Scientist: The target is a bacterial DUF433 domain-containing protein: MSSAETTERVPIHTDADGVVRVASTRVTLDTIVAAFDAGATAEEIAQQYPSVALADVYSVITYYLRHQSDVCAYLQKRQQQAATVRQENERRFPPSGVRERLLARRR

The starting antibody Fv, numbered sequentially along each chain, is: VH: QVQLVQSGAEVKKPGASVKVSCKASGYNSFNVDIHWVRQAPGQGLEWVGWILPAFNFKFYAQKFRGRVTMTRDTSISTAYMELSRLRSDDTAVYYCARNIGEGRTLAFAYWGRGTLVTVSS VL: QAVLTQPPSVSGAPGQRVTISCTGSSSDLRASDEVHWYQQLPGTAPKLLIYGNNKRPSGVPDRFSGSKSGTSASLAITGLQAEDEADYYCQSDVDGGYIAVFGGGTQLTVL

This is the structural model for those sequences.
Amino acid sequence: MSSAETTERVPIHTDADGVVRVASTRVTLDTIVAAFDAGATAEEIAQQYPSVALADVYSVITYYLRHQSDVCAYLQKRQQQAATVRQENERRFPPSGVRERLLARRR
Amino acid sequence: QVQLVQSGAEVKKPGASVKVSCKASGYNSFNVDIHWVRQAPGQGLEWVGWILPAFNFKFYAQKFRGRVTMTRDTSISTAYMELSRLRSDDTAVYYCARNIGEGRTLAFAYWGRGTLVTVSS
Amino acid sequence: QAVLTQPPSVSGAPGQRVTISCTGSSSDLRASDEVHWYQQLPGTAPKLLIYGNNKRPSGVPDRFSGSKSGTSASLAITGLQAEDEADYYCQSDVDGGYIAVFGGGTQLTVL
């Protein structure tokens, strides 16, 4: 670990459930990284998520590029958690009608 | 129900290092940032820095840069603070605390009991 | 480094109202910064009383209240009780929420 990591400022926060979000918004780190990895520019991301300032998008992308292993490990854990929830839902609610039941729930 | 369990008291000589642990328990409680705050005897609270255990992000107060190292072991939900080149004025109770987790608000809703570190010659 | 100033001590009789101030320069405590308050009983860890200037966590009695105007924040305690005798700290979150700064603390004595 370099000394630069101890003074680096990244516009993120973690909610009570441990989800990392960007700036003071509800936009997740997952969303920004996924859009960037899919080829979106920072400008396109800021247009798609206008609650996030362009400078904050650039800061998050910069952090991701400099710390890919840590960020990817976090994102993998997020995906594993999502897959576990999906697997439990399919076991409890047979595949036919799962989409209907999910759409009937408020989120 | 977040609980933060800290390691026991330490007695050290000047020039030594100390490593204090903070184990978080409770559902999903370890992914939220962990802060370290110290309090010298009869003195006020002093923020040392924080770690976001989810991906090892760290930020130290300027006073402690070069002497403090914060780490974590996600497999046992434990954060660590190591302070090197100890001086007698590093004698304090060292608390770990968890942010309330509401947006960008930095307010410490959960505290460990503290770890007394005594530095004496 | 930012400095938050609190009176070293305040006192009040049971049933009275007391206030504890927390002030900073305009660079140390900006109008947009939030102030939080902690109670520390002897030999114990601090306990969050007020966050976001005026919000109470669950379990904190409504006789504790907070406010902020410009560079000055205040903790008010009404219906003062003997168990309120403690040290009280204000804390600001600065630099986009990356840095916590504590006030020097106020010792409350219940007469």

Colleague: All structures here are generated by a model, and the effects on binding are predicted from them, not measured.

Scientist: What does the first step, heavy-chain Phe57→Lys in CDR-H2, do?

Colleague: It ranks far worse than the start. Phenylalanine rests against target Glu8 and Tyr63, while the lysine variant cannot be placed reliably. Lysine could in principle pair with the glutamate, but the ring's packing seems to matter more.

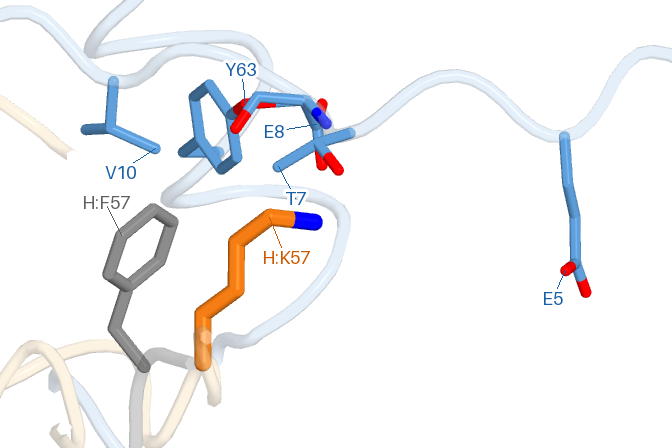
Heavy-chain Phe57→Lys, with the old side chain gray, the new one orange and target residues, including Glu8 and Tyr63, blue. Each close-up shows one of several predicted models, with close polar atoms joined by dashes; the discussion ignores those that don't recur across predictions.

Scientist: And light-chain Asp95→Thr, in CDR-L3?

Colleague: The predicted effect is strongly negative. Aspartate forms a salt bridge with target Arg9, which neutral threonine cannot do. That loss may be why no dependable complex emerges.

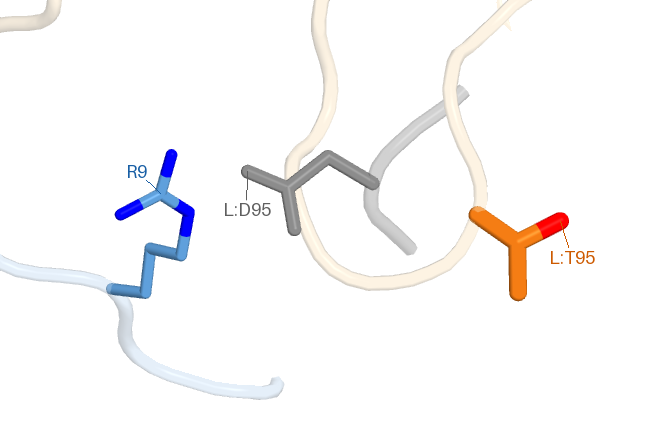
Light-chain Asp95→Thr, overlaid on the earlier pose beside target Arg9.

Scientist: What about light-chain Tyr98→Phe, in the same loop?

Colleague: It is predicted to weaken binding greatly. Tyrosine lies against target Arg9 and Val10 and hydrogen-bonds to the Val10 backbone. The variant's placement is uncertain, but only the hydroxyl is removed, which points to that bond as important.

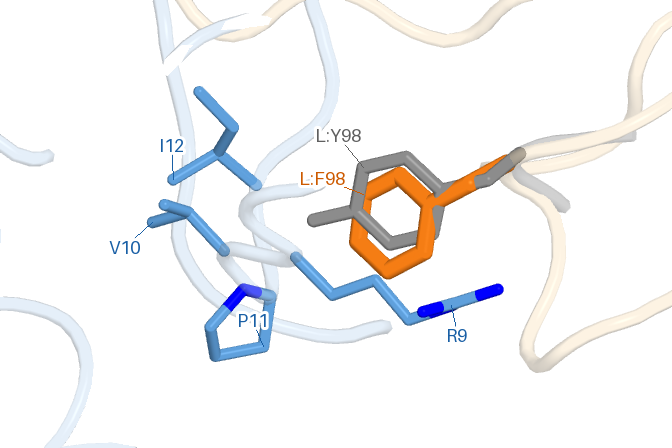
Light-chain Tyr98→Phe, laid onto the earlier pose near target Arg9 and Val10.

Scientist: How does heavy-chain Val32→Leu in CDR-H1 fare?

Colleague: Far worse in the ranking. Valine fits against target Thr14 and Ala16, and leucine yields no convincing arrangement. The longer side chain may crowd this spot.

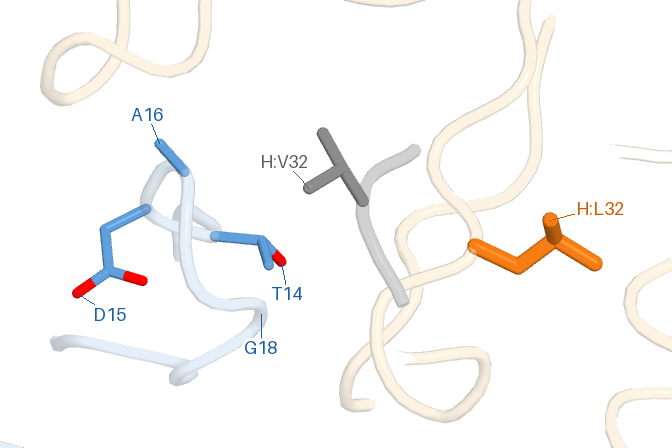
Heavy-chain Val32→Leu, superimposed on the earlier pose by target Thr14 and Ala16.

Scientist: What happens with heavy-chain Phe55→Tyr in CDR-H2?

Colleague: The modelled interface deteriorates sharply. Phenylalanine sits among the target's strand residues Ile12 and Val20 and helical Leu29, Tyr63, Asp70, Val71 and Tyr74. With tyrosine the binding geometry is unresolved, perhaps because this largely hydrophobic pocket accommodates an added hydroxyl poorly.

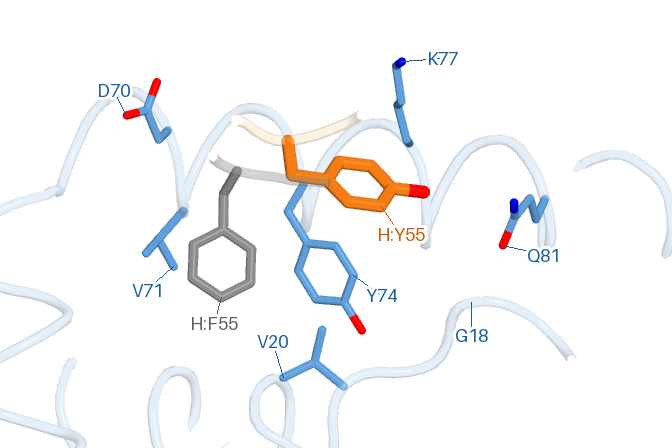
Heavy-chain Phe55→Tyr, with target Val20, Asp70, Val71 and Tyr74.

Scientist: And heavy-chain Phe55→Leu?

Colleague: It ranks far better and becomes the working design. Leucine keeps target Val20, Leu29, Val71 and Tyr74 but gives up Ile12, Tyr63 and Asp70, while heavy-chain Phe57 gains contact with target Val10. Taken with the tyrosine result, this suggests that a smaller nonpolar side chain seats more comfortably, even though it touches less.

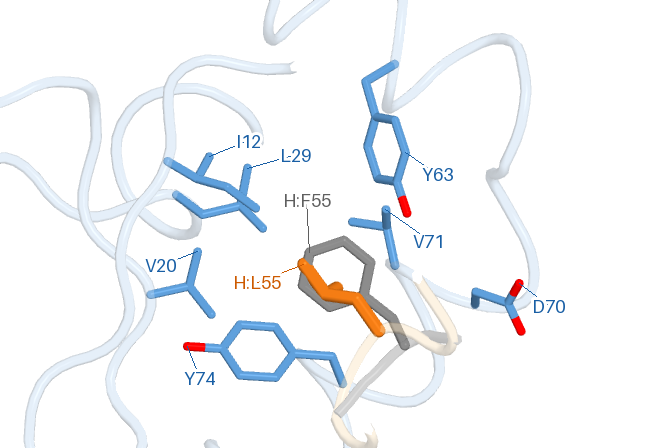
Heavy-chain Phe55→Leu among target Val20, Leu29, Val71 and Tyr74.

Scientist: On that design, what does heavy-chain Arg104→Ile in CDR-H3 do?

Colleague: It is expected to reduce affinity substantially. Arginine lies along target His13, Ala23 and Ser24, whereas the isoleucine variant has no trustworthy placement. A short, branched side chain probably cannot span that surface.

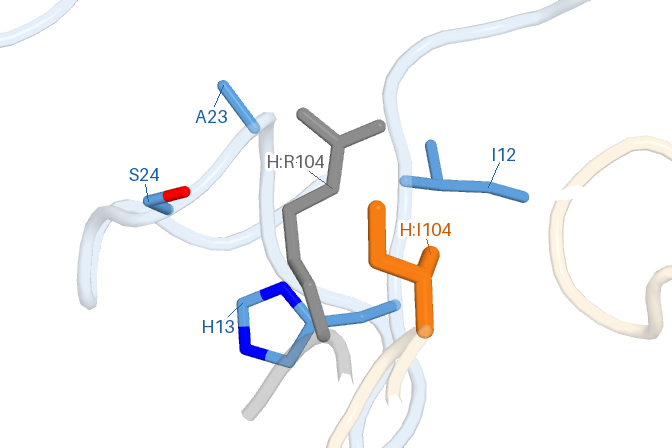
Heavy-chain Arg104→Ile, overlaid on the earlier pose near target His13, Ala23 and Ser24.

Scientist: What about heavy-chain Asn28→Asp in CDR-H1?

Colleague: That swap has a large negative predicted effect. Asparagine only grazes target Ala16 and Asp17, and the aspartate variant cannot be positioned with confidence. Such light contact explains little, though repulsion from Asp17 is plausible.

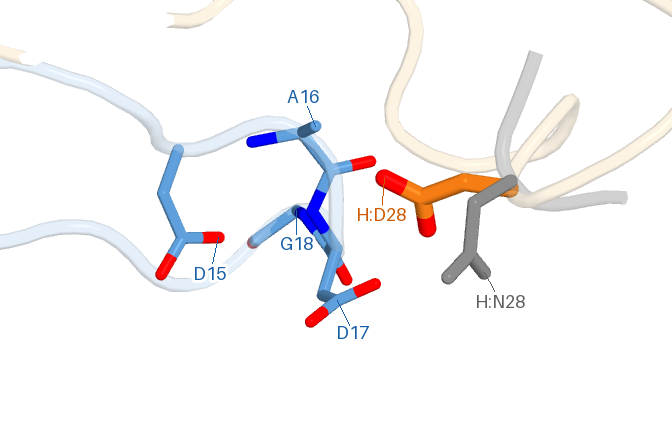
Heavy-chain Asn28→Asp, laid onto the earlier pose beside target Ala16 and Asp17.

Scientist: How does heavy-chain Phe57→Lys do with heavy-chain Leu55 present?

Colleague: It again ranks far worse. The ring now contacts target Glu8, Val10 and Tyr63, and lysine leaves the complex ill-defined. Both backgrounds thus suggest a need for broad nonpolar packing here.

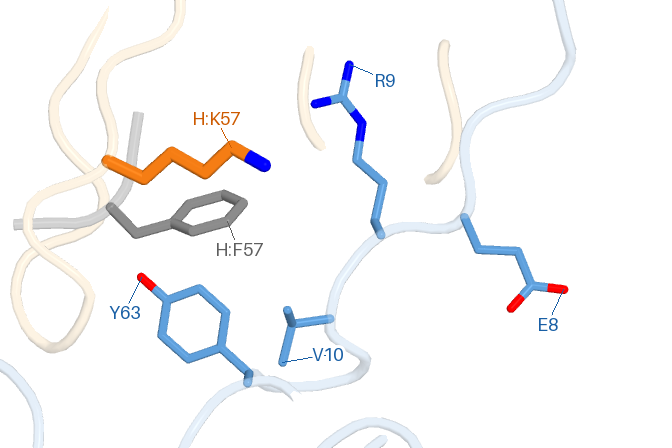
Heavy-chain Phe57→Lys, with target Glu8, Arg9, Val10 and Tyr63.

Scientist: And heavy-chain Val32→Ala?

Colleague: It is predicted to weaken binding. In the working design valine touches target Thr14, but alanine makes no lasting contact. Since leucine also loses ground, valine's intermediate size appears to suit the space.

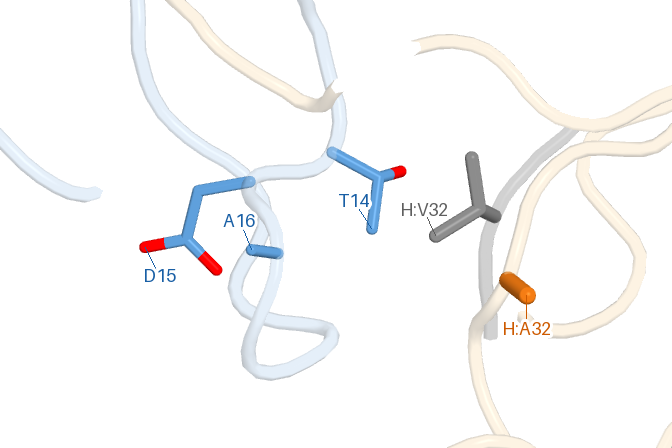
Heavy-chain Val32→Ala near target Thr14, Asp15 and Ala16.

Scientist: What comes of heavy-chain Tyr27→Asn in CDR-H1?

Colleague: The modelled interface deteriorates severely. Tyrosine has no persistent contact with the target, so contacts do not explain why the variant lacks a reliable fit. The ring might support the shape of its own loop.

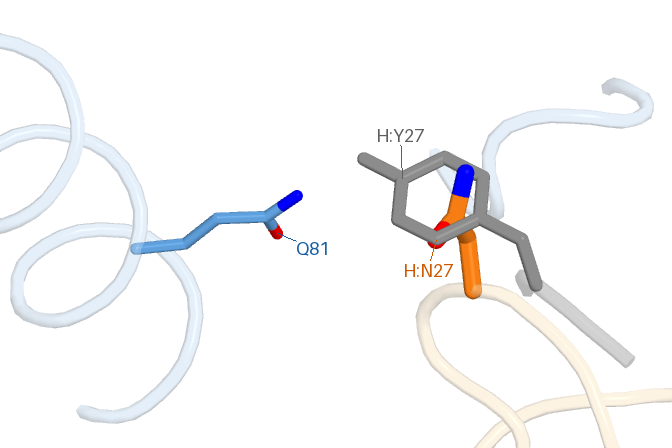
Heavy-chain Tyr27→Asn, superimposed on the earlier pose with target Gln81.

Scientist: What does heavy-chain Arg104→Tyr do?

Colleague: It ranks worse. Tyrosine keeps target His13 and Ser24, trades Ala23 for Thr25 and hydrogen-bonds to the Ser24 backbone. Elsewhere, the heavy-chain Leu55 backbone gains a hydrogen bond to target Tyr63, while heavy-chain Asn31 loses its packing against target Gly18. Tyrosine seems to replace arginine's reach better than isoleucine does, but arginine's flexibility or charge may also count.

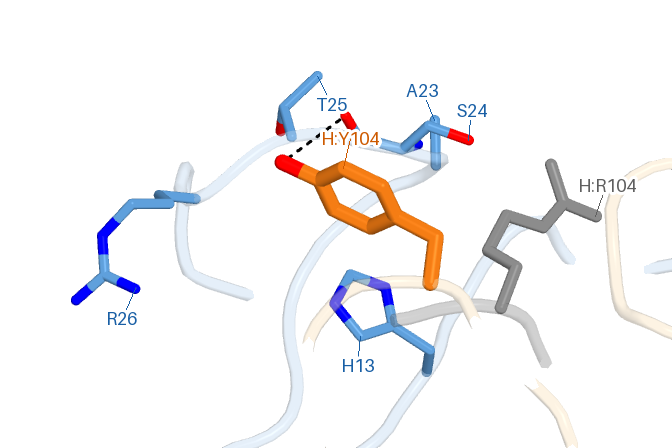
Heavy-chain Arg104→Tyr, with target His13, Ala23, Ser24 and Thr25.

Scientist: And light-chain Asp95→Arg?

Colleague: A steep drop in affinity is expected. The salt-bridge partner of target Arg9 becomes a like charge, and no credible pose results. Together with threonine, this argues for a negative charge here.

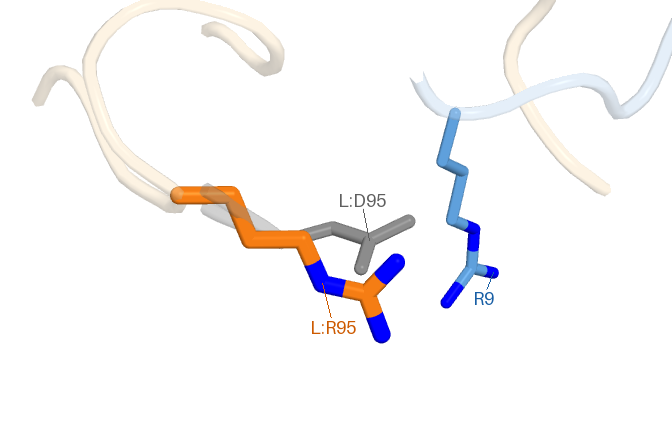
Light-chain Asp95→Arg beside target Arg9.

Scientist: What about heavy-chain Leu52→Asn in CDR-H2?

Colleague: The modelled interface improves, and the swap joins the working design. Leucine simply rests against target Thr14, on a strand, whereas asparagine hydrogen-bonds to it. Heavy-chain Asn31 also gains a hydrogen bond to the backbone of target Gly18. A small amide probably complements the polar threonine better than a hydrocarbon does.

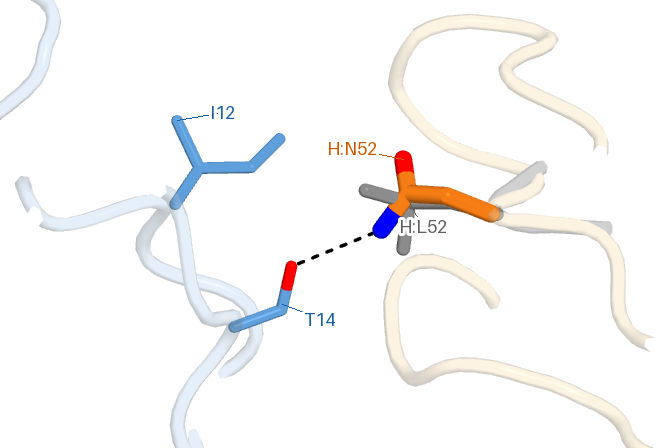
Heavy-chain Leu52→Asn near target Ile12 and Thr14.

Scientist: How does light-chain Ile99→Tyr in CDR-L3 fare?

Colleague: This step's predicted effect is negative, so isoleucine stays. Neither residue consistently touches the target, and heavy-chain Asn28 even gains a hydrogen bond to the backbone of target Asp17. The contacts leave this result unexplained.

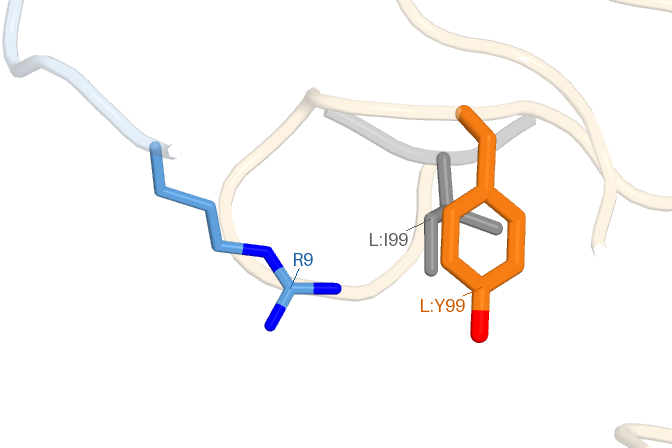
Light-chain Ile99→Tyr, with target Arg9.

Scientist: And heavy-chain Phe59→Met in CDR-H2?

Colleague: It is predicted to strengthen binding and is kept. Phenylalanine contacts target Thr7 and Arg9, while methionine retains only Arg9. The heavy-chain Leu55 backbone gains a hydrogen bond to target Tyr63 and heavy-chain Phe57 reaches target Arg9, though heavy-chain Arg104 loses target Ser24. Flexible methionine may let the neighbouring residues settle more favorably.

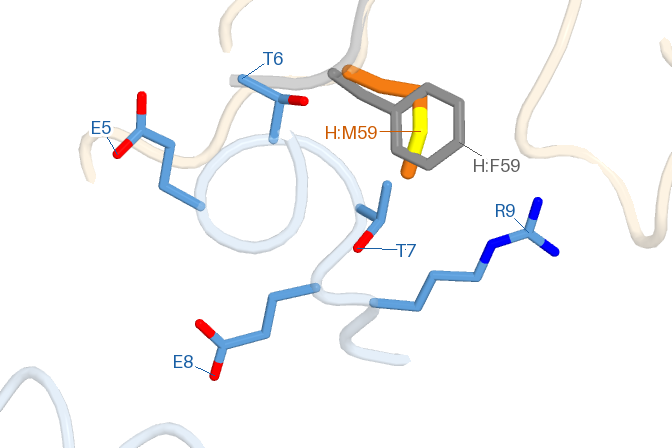
Heavy-chain Phe59→Met near target Thr7, Glu8 and Arg9.

Scientist: Which design ranks best overall?

Colleague: The one combining heavy-chain Phe55→Leu, Leu52→Asn and Phe59→Met. It ranks far better than the start, and its interface is predicted with confidence: VH: QVQLVQSGAEVKKPGASVKVSCKASGYNSFNVDIHWVRQAPGQGLEWVGWINPALNFKMYAQKFRGRVTMTRDTSISTAYMELSRLRSDDTAVYYCARNIGEGRTLAFAYWGRGTLVTVSS VL: QAVLTQPPSVSGAPGQRVTISCTGSSSDLRASDEVHWYQQLPGTAPKLLIYGNNKRPSGVPDRFSGSKSGTSASLAITGLQAEDEADYYCQSDVDGGYIAVFGGGTQLTVL

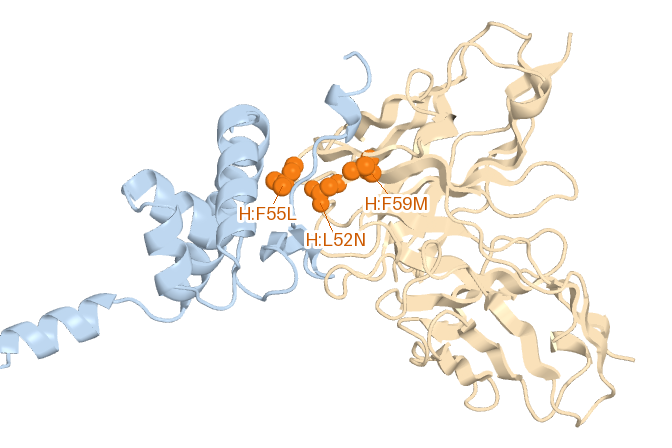
The whole final complex, with the target pale blue, the binder pale orange and side chains that differ from the start as orange spheres.

Scientist: So what does this target want from a binder?

Colleague: In CDR-H2, the predictions favor a compact hydrophobic side chain at heavy-chain position 55, where leucine fits among target Val20, Leu29, Tyr63, Val71 and Tyr74. Around it, they favor the ring of heavy-chain Phe57 against target Glu8 to Val10 and Tyr63, the amide of heavy-chain Asn52 bonding to target Thr14, and flexible heavy-chain Met59 against target Arg9.

They also favor the negative charge of light-chain Asp95 opposite target Arg9, and the hydroxyl of light-chain Tyr98 for the target's Val10 backbone. Heavy-chain Val32 offers a suitable size beside target Ala16. Long heavy-chain Arg104 covers target His13 and Ala23 and, in the final model, hydrogen-bonds to the Ile12 backbone.

On the heavy chain, the predictions argue against tyrosine at 55, lysine at 57, an acid at 28, a larger or smaller residue at 32, and isoleucine or tyrosine at 104. On the light chain, they disfavor losing the acid at 95 or the hydroxyl at 98. They also favor keeping heavy-chain Tyr27 and light-chain Ile99, although neither holds a steady contact with the target.